Scientist: The target is an antibiotic biosynthesis monooxygenase from a Caulobacteraceae bacterium. Its site mixes greasy side chains with acids and arginines, so how does an antibody cover the former without stranding the latter?

Target: MAVGAVARFRCAPGAEDKVAEILTRLRGDVRKEPGNLVYDIYRSRADPSAIVVLERYRDREAVRTHAGAAYVQAFGEAVRPLLQSDIEVEILQGVGDE

Starting Fv: VH: EVQLVESGGGLVQPGGSLRLSCAASGFTLKYYSIHWVRQAPGKGLEWVAYIYSNNGKTSYADSVKGRFTISADTSKNTAYLQMNSLRAEDTAVYYCARYDDSGYYGFAFGYWGQGTLVTVSS VL: DIQMTQSPSSLSASVGDRVTITCRASQSVSDFLAWYQQKPGKAPKLLIYSFGIRPSGVPSRFSGSGSGTDFTLTISSLQPEDFATYYCQQSQSKILTFGQGTKVEIK

Backbone model:
């Protein structure tokens, strides 16, 4: 069963480009995971402080492996000073063949 | 090393007030939400409130809304819980806590203080 | 608020036993469920968080499973240091809630 995720990063004022850079480097590592199917980074059009990541994984074990990876944990430590709120994540279940 | 130290607990009469402190070290409090969790004697854990001091966002459990105010002084790396109109049912050990920094999926409290006891009694 | 109900409220077991504690949410909490261990006079200690992930330093005999509304903490081989009270906690809602606790006693 495919698992989707939406992650929202509210950046501190002026930090948006830096957060996008750090996320872009993380994306390089995430896309090498056998279980990652999508890792796409977007700027919110409605909220200039927000960067949104759309994610999709083969199954829940793939998400668990991703979330426990050392480079994801290192990313969390690196990005925290650049944010103005906790990271918001919503987990999604595929519909049909998703 | 991440540490949280609570202080300010004590004996107070019903209707009284008390201010708790949560002194943080080993991290910059400004960038993390700080939570208060309490535990009445012999009872379970109850979430009380949080603050994210970088943007001033707060939230409160219904049981304390209007009576408790959470705040922070980022220059002292310290969060506070102002407790007003105290009731006997507010008697508890009060912990401050911070989320574990395990990437962006770690929505659980990896760091806790030792707790401070508040007793509300005549 | 999302109500979290643990079962059993208490149990007695012998060293080496497999112990299972369950936690049921009144509505879906997705995968955002944590387990804590608390010994008398001490702060809670995180054992398991989202997706059943075990933080570094937590013994491998502790595992978490489940999603949605029904979750399980398993201790595969109970040790003398494992007698404690265990709590589940959801973080799907911004108003966090804990289960009422399960006391594990050594026979």
């Amino acid at each position: 069963m495919a698992v989707g995720a939406v992650a929202r990063f509210r950046c501190a004022p002026g930090a948006e480009d830096k957060v996008a850079e750090i996320l872009t480097r993380l994306r390089g590592d995430v896309r090498k995971e056998p279980g990652n199917l999508v890792y796409d980074i977007y700027r919110s059009r409605a909220d200039p402080s927000a960067i949104v990541v759309l994610e999709r994984y083969r199954d829940r074990e793939a998400v668990r492996t991703h979330a426990g990876a050392a480079y994801v944990q290192a990313f969390g430590e690196a990005v925290r000073p650049l944010l103005q709120s906790d990271i918001e994540v919503e987990i999604l279940q595929g519909v049909g063949d998703e | 090393e991440v540490q949280l130290v609570e202080s300010g607990g004590g004996l107070v009469q019903p209707g009284g007030s008390l201010r708790l402190s949560c002194a943080a070290s080993g991290f910059t409090l400004k960038y993390y939400s700080i939570h208060w969790v309490r535990q009445a004697p012999g009872k379970g854990l109850e979430w009380v409130a949080y603050i994210y001091s970088n943007n001033g966002k707060t939230s409160y459990a219904d049981s304390v809304k209007g009576r408790f105010t959470i705040s922070a002084d980022t220059s002292k790396n310290t969060a506070y819980l102002q407790m007003n109109s105290l009731r006997a049912e507010d008697t508890a050990v009060y912990y401050c806590a911070r989320y574990d920094d395990s990437g962006y999926y770690g929505f659980a409290f990896g760091y806790w203080g030792q707790g401070t006891l508040v007793t509300v009694s005549s | 608020d999302i109500q979290m109900t643990q079962s059993p409220s208490s149990l007695s077991a012998s060293v080496g036993d497999r112990v299972t504690i369950t936690c049921r949410a009144s509505q879906s909490v997705s995968d955002f469920l944590a387990w804590y261990q608390q010994k008398p006079g001490k702060a809670p200690k995180l054992l398991i968080y989202s997706f059943g992930i075990r933080p570094s330093g937590v013994p491998s005999r502790f595992s978490g499973s489940g999603s949605g509304t029904d979750f399980t903490l398993t201790i595969s081989s109970l040790q003398p240091e494992d007698f404690a009270t265990y709590y589940c906690q959801q973080s799907q809602s911004k108003i966090l809630t804990f289960g009422q606790g399960t006391k594990v006693e050594i026979k």

Colleague: We can examine that through predictions. Every structure and outcome here is computed, with no binding measured. Numbering runs sequentially along each chain. HC and LC mark the antibody's heavy and light chains; unmarked residues are the target's. The incumbent is the best design so far.

Scientist: Take HC D101G with LC F51K. HC Asp101 lies against the like-charged Glu77, and LC Phe51 rests on Val63, Arg64 and Ile91. Beneficial, detrimental or neutral?

Colleague: Predicted to be severely detrimental, with no reliable pose. Lysine may suit that greasy, arginine-flanked patch poorly, but the edits can't be separated.

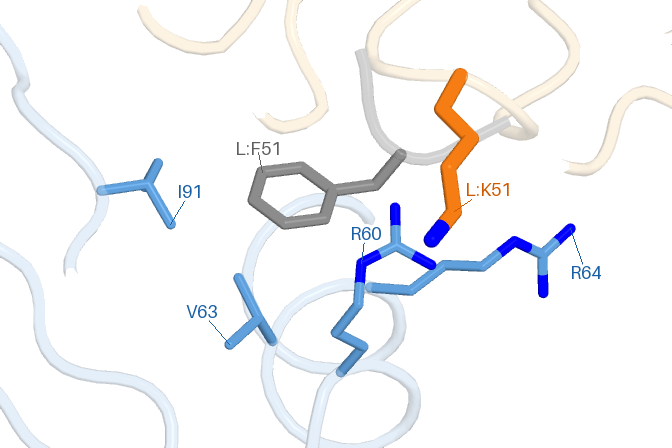
LC F51K overlaid on the earlier pose near Arg60, Val63, Arg64 and Ile91, with the old side chain gray, the new orange and the target blue. Throughout, dashed lines are the polar contacts of just the one model drawn; the text follows the consensus of the predictions, so the two can differ.

Scientist: HC Y52F with LC D31E: good idea or bad? HC Tyr52 lies on Gln84 and Ser85 and hydrogen-bonds to the Leu83 and Ser85 backbone; LC Asp31 forms a salt bridge with Arg60.

Colleague: Good idea: predicted affinity rises, and both edits are kept. Phenylalanine retains the packing without the hydrogen bonds. Glutamate preserves the bridge and also lies against Arg60 and Ile91. Its extra reach may help, though either edit could be responsible.

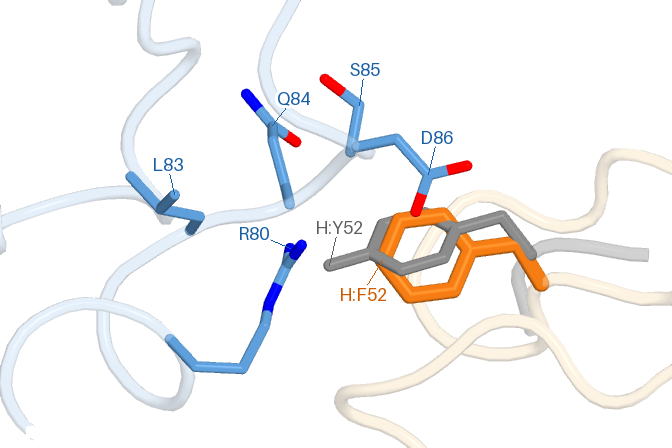
HC Y52F beside the target's Arg80 and Leu83 through Asp86.

Scientist: Is HC Y104F with LC F51Q an upgrade? HC Tyr104 nestles among Ala7, Phe9, Phe75 and Ile87, hydrogen-bonding to Tyr39 and Glu55. LC Phe51 covers its patch and bonds to Arg64 through the backbone.

Colleague: No, a steep predicted downgrade, without a trustworthy pose. Losing the hydroxyl could strand Glu55, and glutamine offers less greasy surface than a ring. Either might explain it.

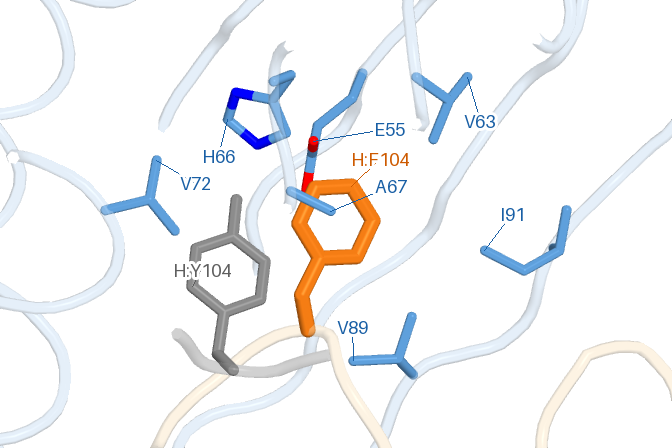
HC Y104F overlaid on the earlier pose near Glu55, His66, Val72 and Val89.

Scientist: Should I worry about HC Y32A with LC F51T? HC Tyr32 leans on Arg80, and LC Phe51 on Val63, Arg64 and Ile91.

Colleague: Yes, binding is predicted to worsen greatly. Alanine has no lasting contact, threonine only grazes Arg64, and LC Gly52 loses its backbone bond there, although LC Glu31 gains a bridge to Arg64. Both replacements may be too small.

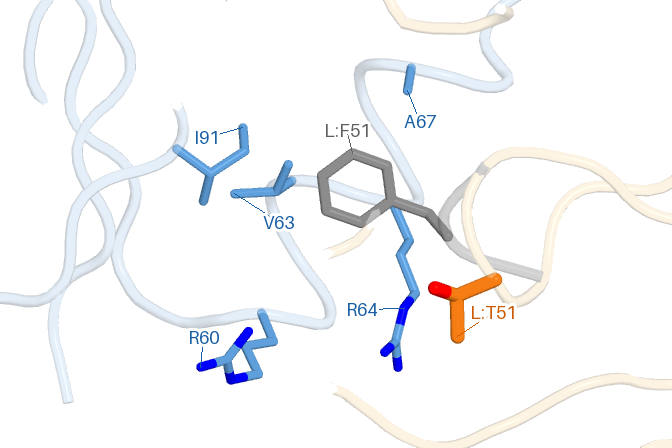
LC F51T near the target's Val63, Arg64, Ala67 and Ile91.

Scientist: HC Asn54 hydrogen-bonds to the Leu83 backbone. Does HC N54Y outperform the incumbent?

Colleague: No, it underperforms in the prediction. Tyrosine touches Ala12 and Gln84 but gives up the bond, and that packing apparently doesn't compensate.

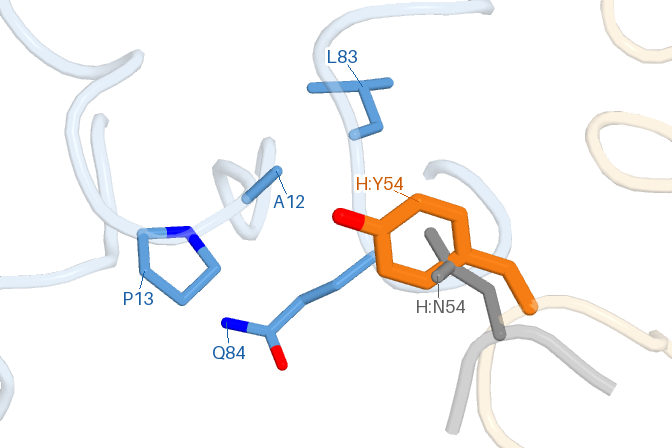
HC N54Y near the target's Ala12, Leu83 and Gln84.

Scientist: HC Phe107 sits on Ile87 and Val89. Which binds more tightly, the HC F107L mutant or the incumbent?

Colleague: Neither; they are predicted to be equivalent, so phenylalanine stays. Leucine makes no consistent contact, while HC Tyr104 trades packing on Glu55 for Val72. The loop may adjust enough to absorb the loss.

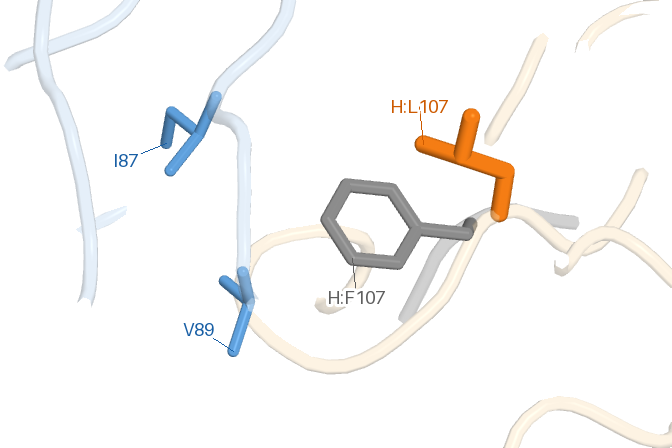
HC F107L beside the target's Ile87 and Val89.

Scientist: LC Ile53 touches Ala67 and Gly68. How would you label LC I53L?

Colleague: Beneficial, by prediction, and it joins the incumbent. Leucine keeps those contacts and reaches Arg64. Branching farther from the backbone probably fits this helix surface better.

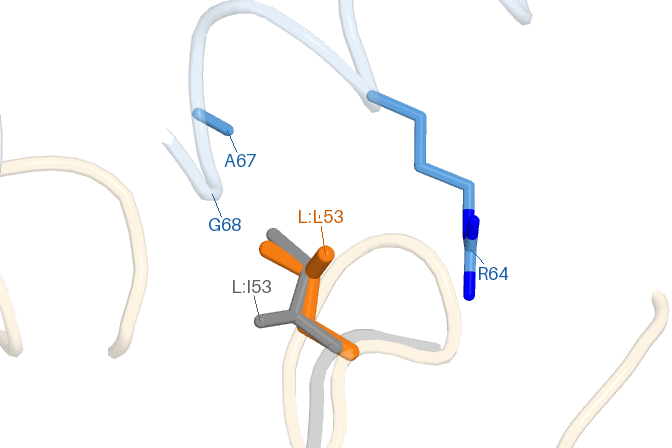
LC I53L beside the target's Arg64, Ala67 and Gly68.

Scientist: Is HC Y32Q with HC D101W a good idea? HC Tyr32 rests on Arg80, while HC Asp101 now bridges to Arg80 and touches Ile87.

Colleague: Neither good nor bad: predicted binding holds steady, and the incumbent stands. Glutamine scarcely reaches Arg80, but tryptophan spreads over Arg80, Leu83, Asp86 and Ile87, hydrogen-bonding to Asp86. A gain might be masking a loss.

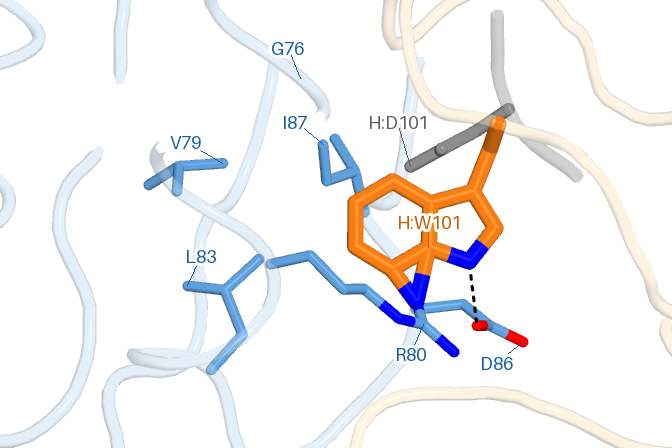
HC D101W among the target's Arg80, Leu83, Asp86 and Ile87.

Scientist: Would HC Y105I with LC L53F be an upgrade? HC Tyr105 hydrogen-bonds to Glu55 and His66 and lies against His66, Ala67 and Val89. LC Leu53 covers Arg64, Ala67 and Gly68.

Colleague: No, a large predicted downgrade. Isoleucine retains only Ala67, while phenylalanine keeps leucine's partners. That points toward the lost HC ring, without isolating it.

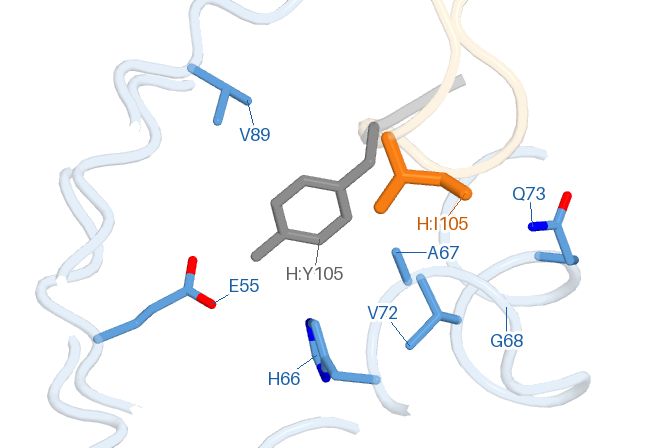
HC Y105I near the target's Glu55, His66, Ala67 and Val89.

Scientist: Could HC N54R wreck binding? It replaces the asparagine bonded to the Leu83 backbone.

Colleague: No, it is predicted to enhance binding, and it is carried forward. Arginine bonds to the backbone of both Pro81 and Leu83 and lies along Gln84. A long, flexible donor seems to suit these carbonyls, which tyrosine failed to engage.

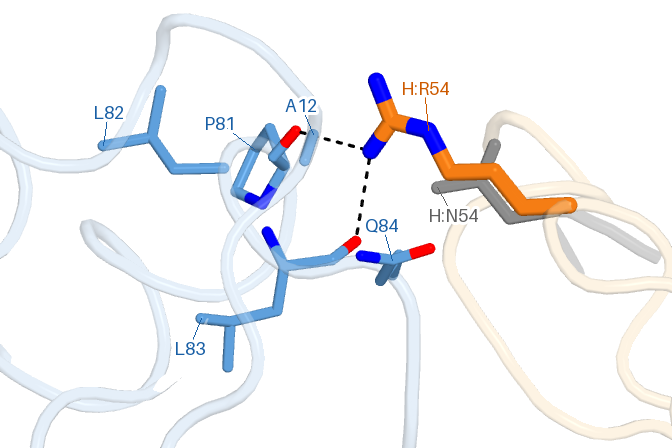
HC N54R beside the target's Pro81, Leu83 and Gln84.

Scientist: Does LC F51L with LC L53F outperform the incumbent? LC Phe51 spans Val63, Arg64, Ala67 and Ile91; LC Leu53 covers Arg64, Ala67 and Gly68.

Colleague: No, it is predicted to underperform. The new leucine holds Val63 and Arg64 but loses Ala67 and Ile91, while phenylalanine again keeps the same partners. Reduced coverage is a plausible cause, though both edits may contribute.

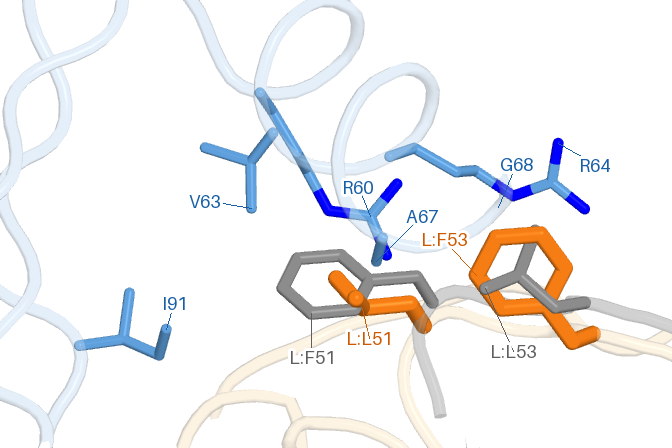
LC F51L and LC L53F near the target's Val63, Arg64, Ala67, Gly68 and Ile91.

Scientist: HC Tyr31 touches Pro81 and bonds to Arg80 through its own backbone. Which binds more tightly, HC Y31F or the incumbent?

Colleague: They look equivalent in the model, so tyrosine stays. Phenylalanine keeps both interactions and adds packing on Arg80, while HC Ser102 loses its bond to Gln73. The tyrosine hydroxyl appears dispensable.

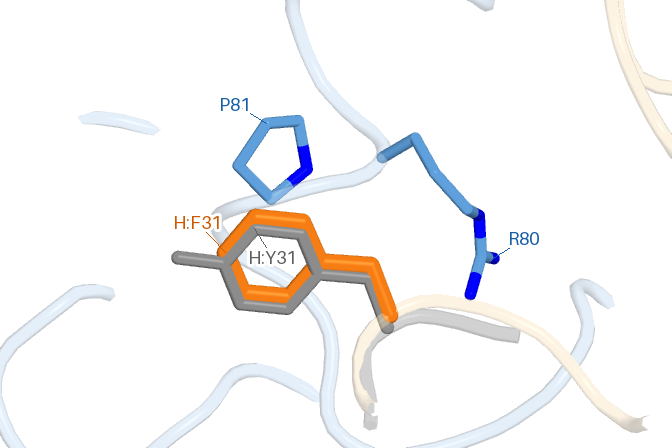
HC Y31F beside the target's Arg80 and Pro81.

Scientist: LC Glu31 lies against Arg60 and pairs with its charge. What label does LC E31Y get?

Colleague: Detrimental, as predicted binding falls. Tyrosine touches Arg60 and Ile91 but cannot form the salt bridge, and HC Tyr99 loses contact with Asp86. The negative charge probably matters here.

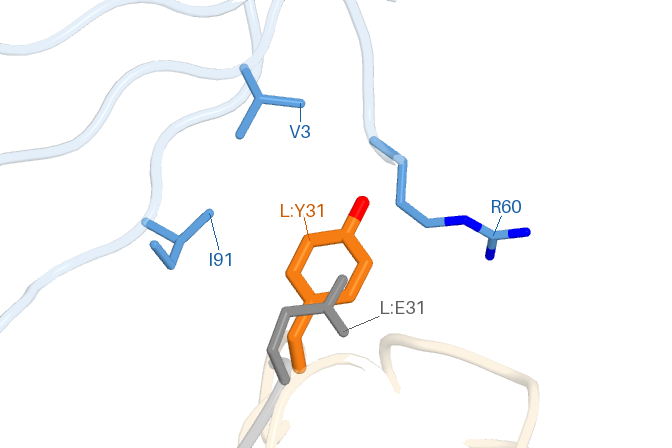
LC E31Y near the target's Val3, Arg60 and Ile91.

Scientist: HC Asp101 bridges to Arg80, touches Ile87 and bonds to its backbone, and sits near the like-charged Asp86. Is HC D101K a good idea or bad?

Colleague: Neither, really; predicted binding holds steady and aspartate stays. Lysine merely brushes Gln73 and Glu77, while HC Tyr99 gains a bond to Asp86. Relief from repulsion may offset the lost bridge.

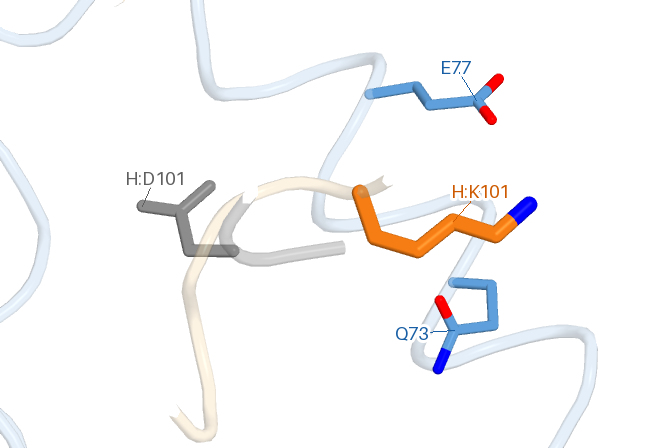
HC D101K near the target's Gln73 and Glu77, with the old binder overlaid on the new pose.

Scientist: Is HC Y32I with LC L53M an upgrade? HC Tyr32 rests on Arg80, and LC Leu53 on Arg64, Ala67 and Gly68.

Colleague: No, a major predicted downgrade. Isoleucine only skims Arg80 and Asp86, and methionine loses Gly68. Arg80 also loses its links to HC Tyr31 and HC Asp101. The ring may help position that arginine, although its loss was tolerated alongside HC D101W, and methionine could share the blame.

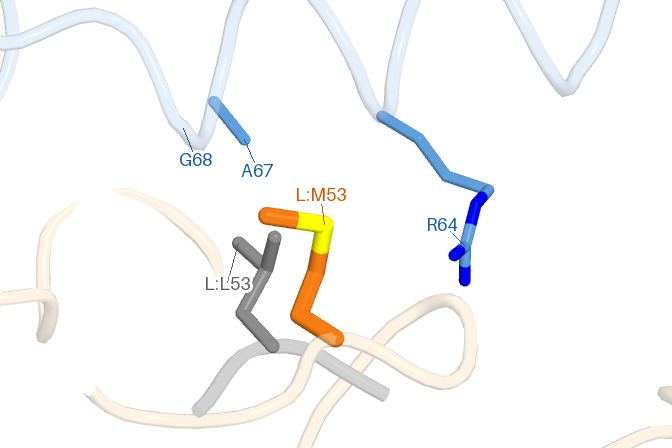
LC L53M beside the target's Arg64, Ala67 and Gly68.

Scientist: Should HC D101S worry me, given the aspartate's hold on Arg80 and Ile87?

Colleague: No, it seems to leave predicted binding alone, and the incumbent stands. Serine hydrogen-bonds to Arg80 and lets go of Ile87. As with lysine, the salt bridge looks expendable.

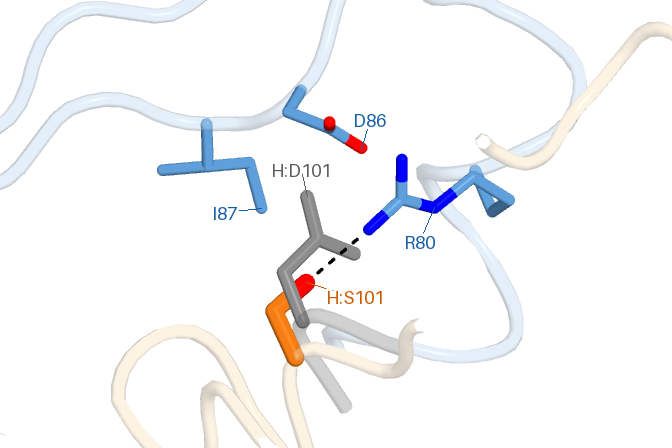
HC D101S near the target's Arg80, Asp86 and Ile87.

Scientist: HC Ser102 hydrogen-bonds to Gln73. Does HC S102A outperform the incumbent?

Colleague: No, they are predicted to perform alike, so serine stays. Alanine hardly meets Gln73, suggesting that this bond adds little over bonding to water.

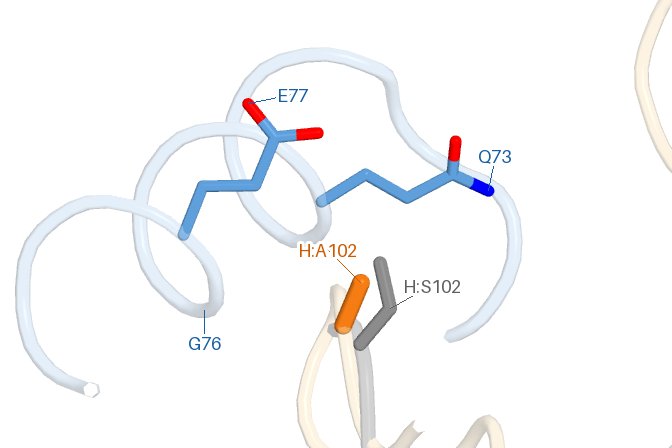
HC S102A near the target's Gln73, Gly76 and Glu77.

Scientist: HC Tyr105 bonds to Glu55 and His66 and lies against His66, Ala67 and Val89. Which binds more tightly, HC Y105F or the incumbent?

Colleague: Neither, in the prediction, and tyrosine stays. Phenylalanine keeps the packing and adds Ile91, while HC Tyr104 picks up a bond to His66. Together with the isoleucine mutant, this suggests the ring matters more than its hydroxyl.

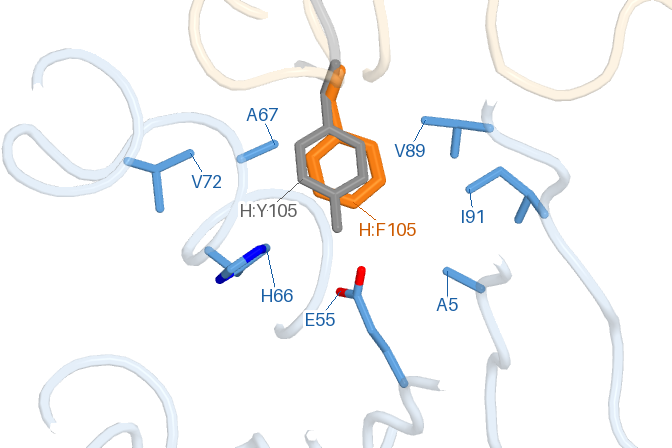
HC Y105F among the target's Glu55, His66, Ala67, Val89 and Ile91.

Scientist: Which design comes out best overall?

Colleague: The one carrying HC Y52F, HC N54R, LC D31E and LC I53L. It is predicted to bind far better than the start, with a confidently modelled interface.

Final Fv: VH: EVQLVESGGGLVQPGGSLRLSCAASGFTLKYYSIHWVRQAPGKGLEWVAYIFSRNGKTSYADSVKGRFTISADTSKNTAYLQMNSLRAEDTAVYYCARYDDSGYYGFAFGYWGQGTLVTVSS VL: DIQMTQSPSSLSASVGDRVTITCRASQSVSEFLAWYQQKPGKAPKLLIYSFGLRPSGVPSRFSGSGSGTDFTLTISSLQPEDFATYYCQQSQSKILTFGQGTKVEIK

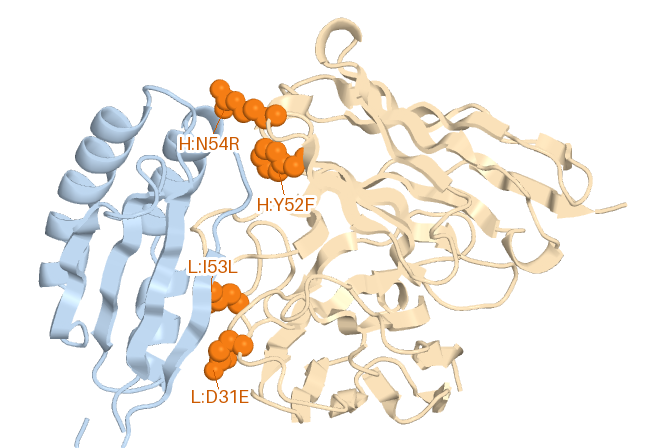
The final complex, with the target pale blue, the binder pale orange and side chains that differ from the start as orange spheres.

Scientist: So what does this target want from a binder?

Colleague: The predictions favor aromatic cover for its greasy surfaces: HC Tyr104 beside Phe9 and Phe75 with its hydroxyl toward Tyr39 and Glu55, a ring at HC 105 over His66 and Val89, and LC Phe51 across Val63 and Ile91. Every mutant replacing HC Tyr104 or LC Phe51 fares worse, though each carries another edit. HC Tyr32 on Arg80 seems worth keeping, with similar caution.

Around those, they favor an acid at LC 31 for Arg60, leucine at LC 53 against the helix, and arginine at HC 54 for the Pro81 and Leu83 backbone. Phenylalanine serves at HC 52, while HC 31, 101, 102 and 107 tolerate the single edits tried. They argue against shrinking the central rings, putting polar side chains at LC 51, or trading the salt bridge at LC 31 or the backbone bonds at HC 54 for aromatic bulk.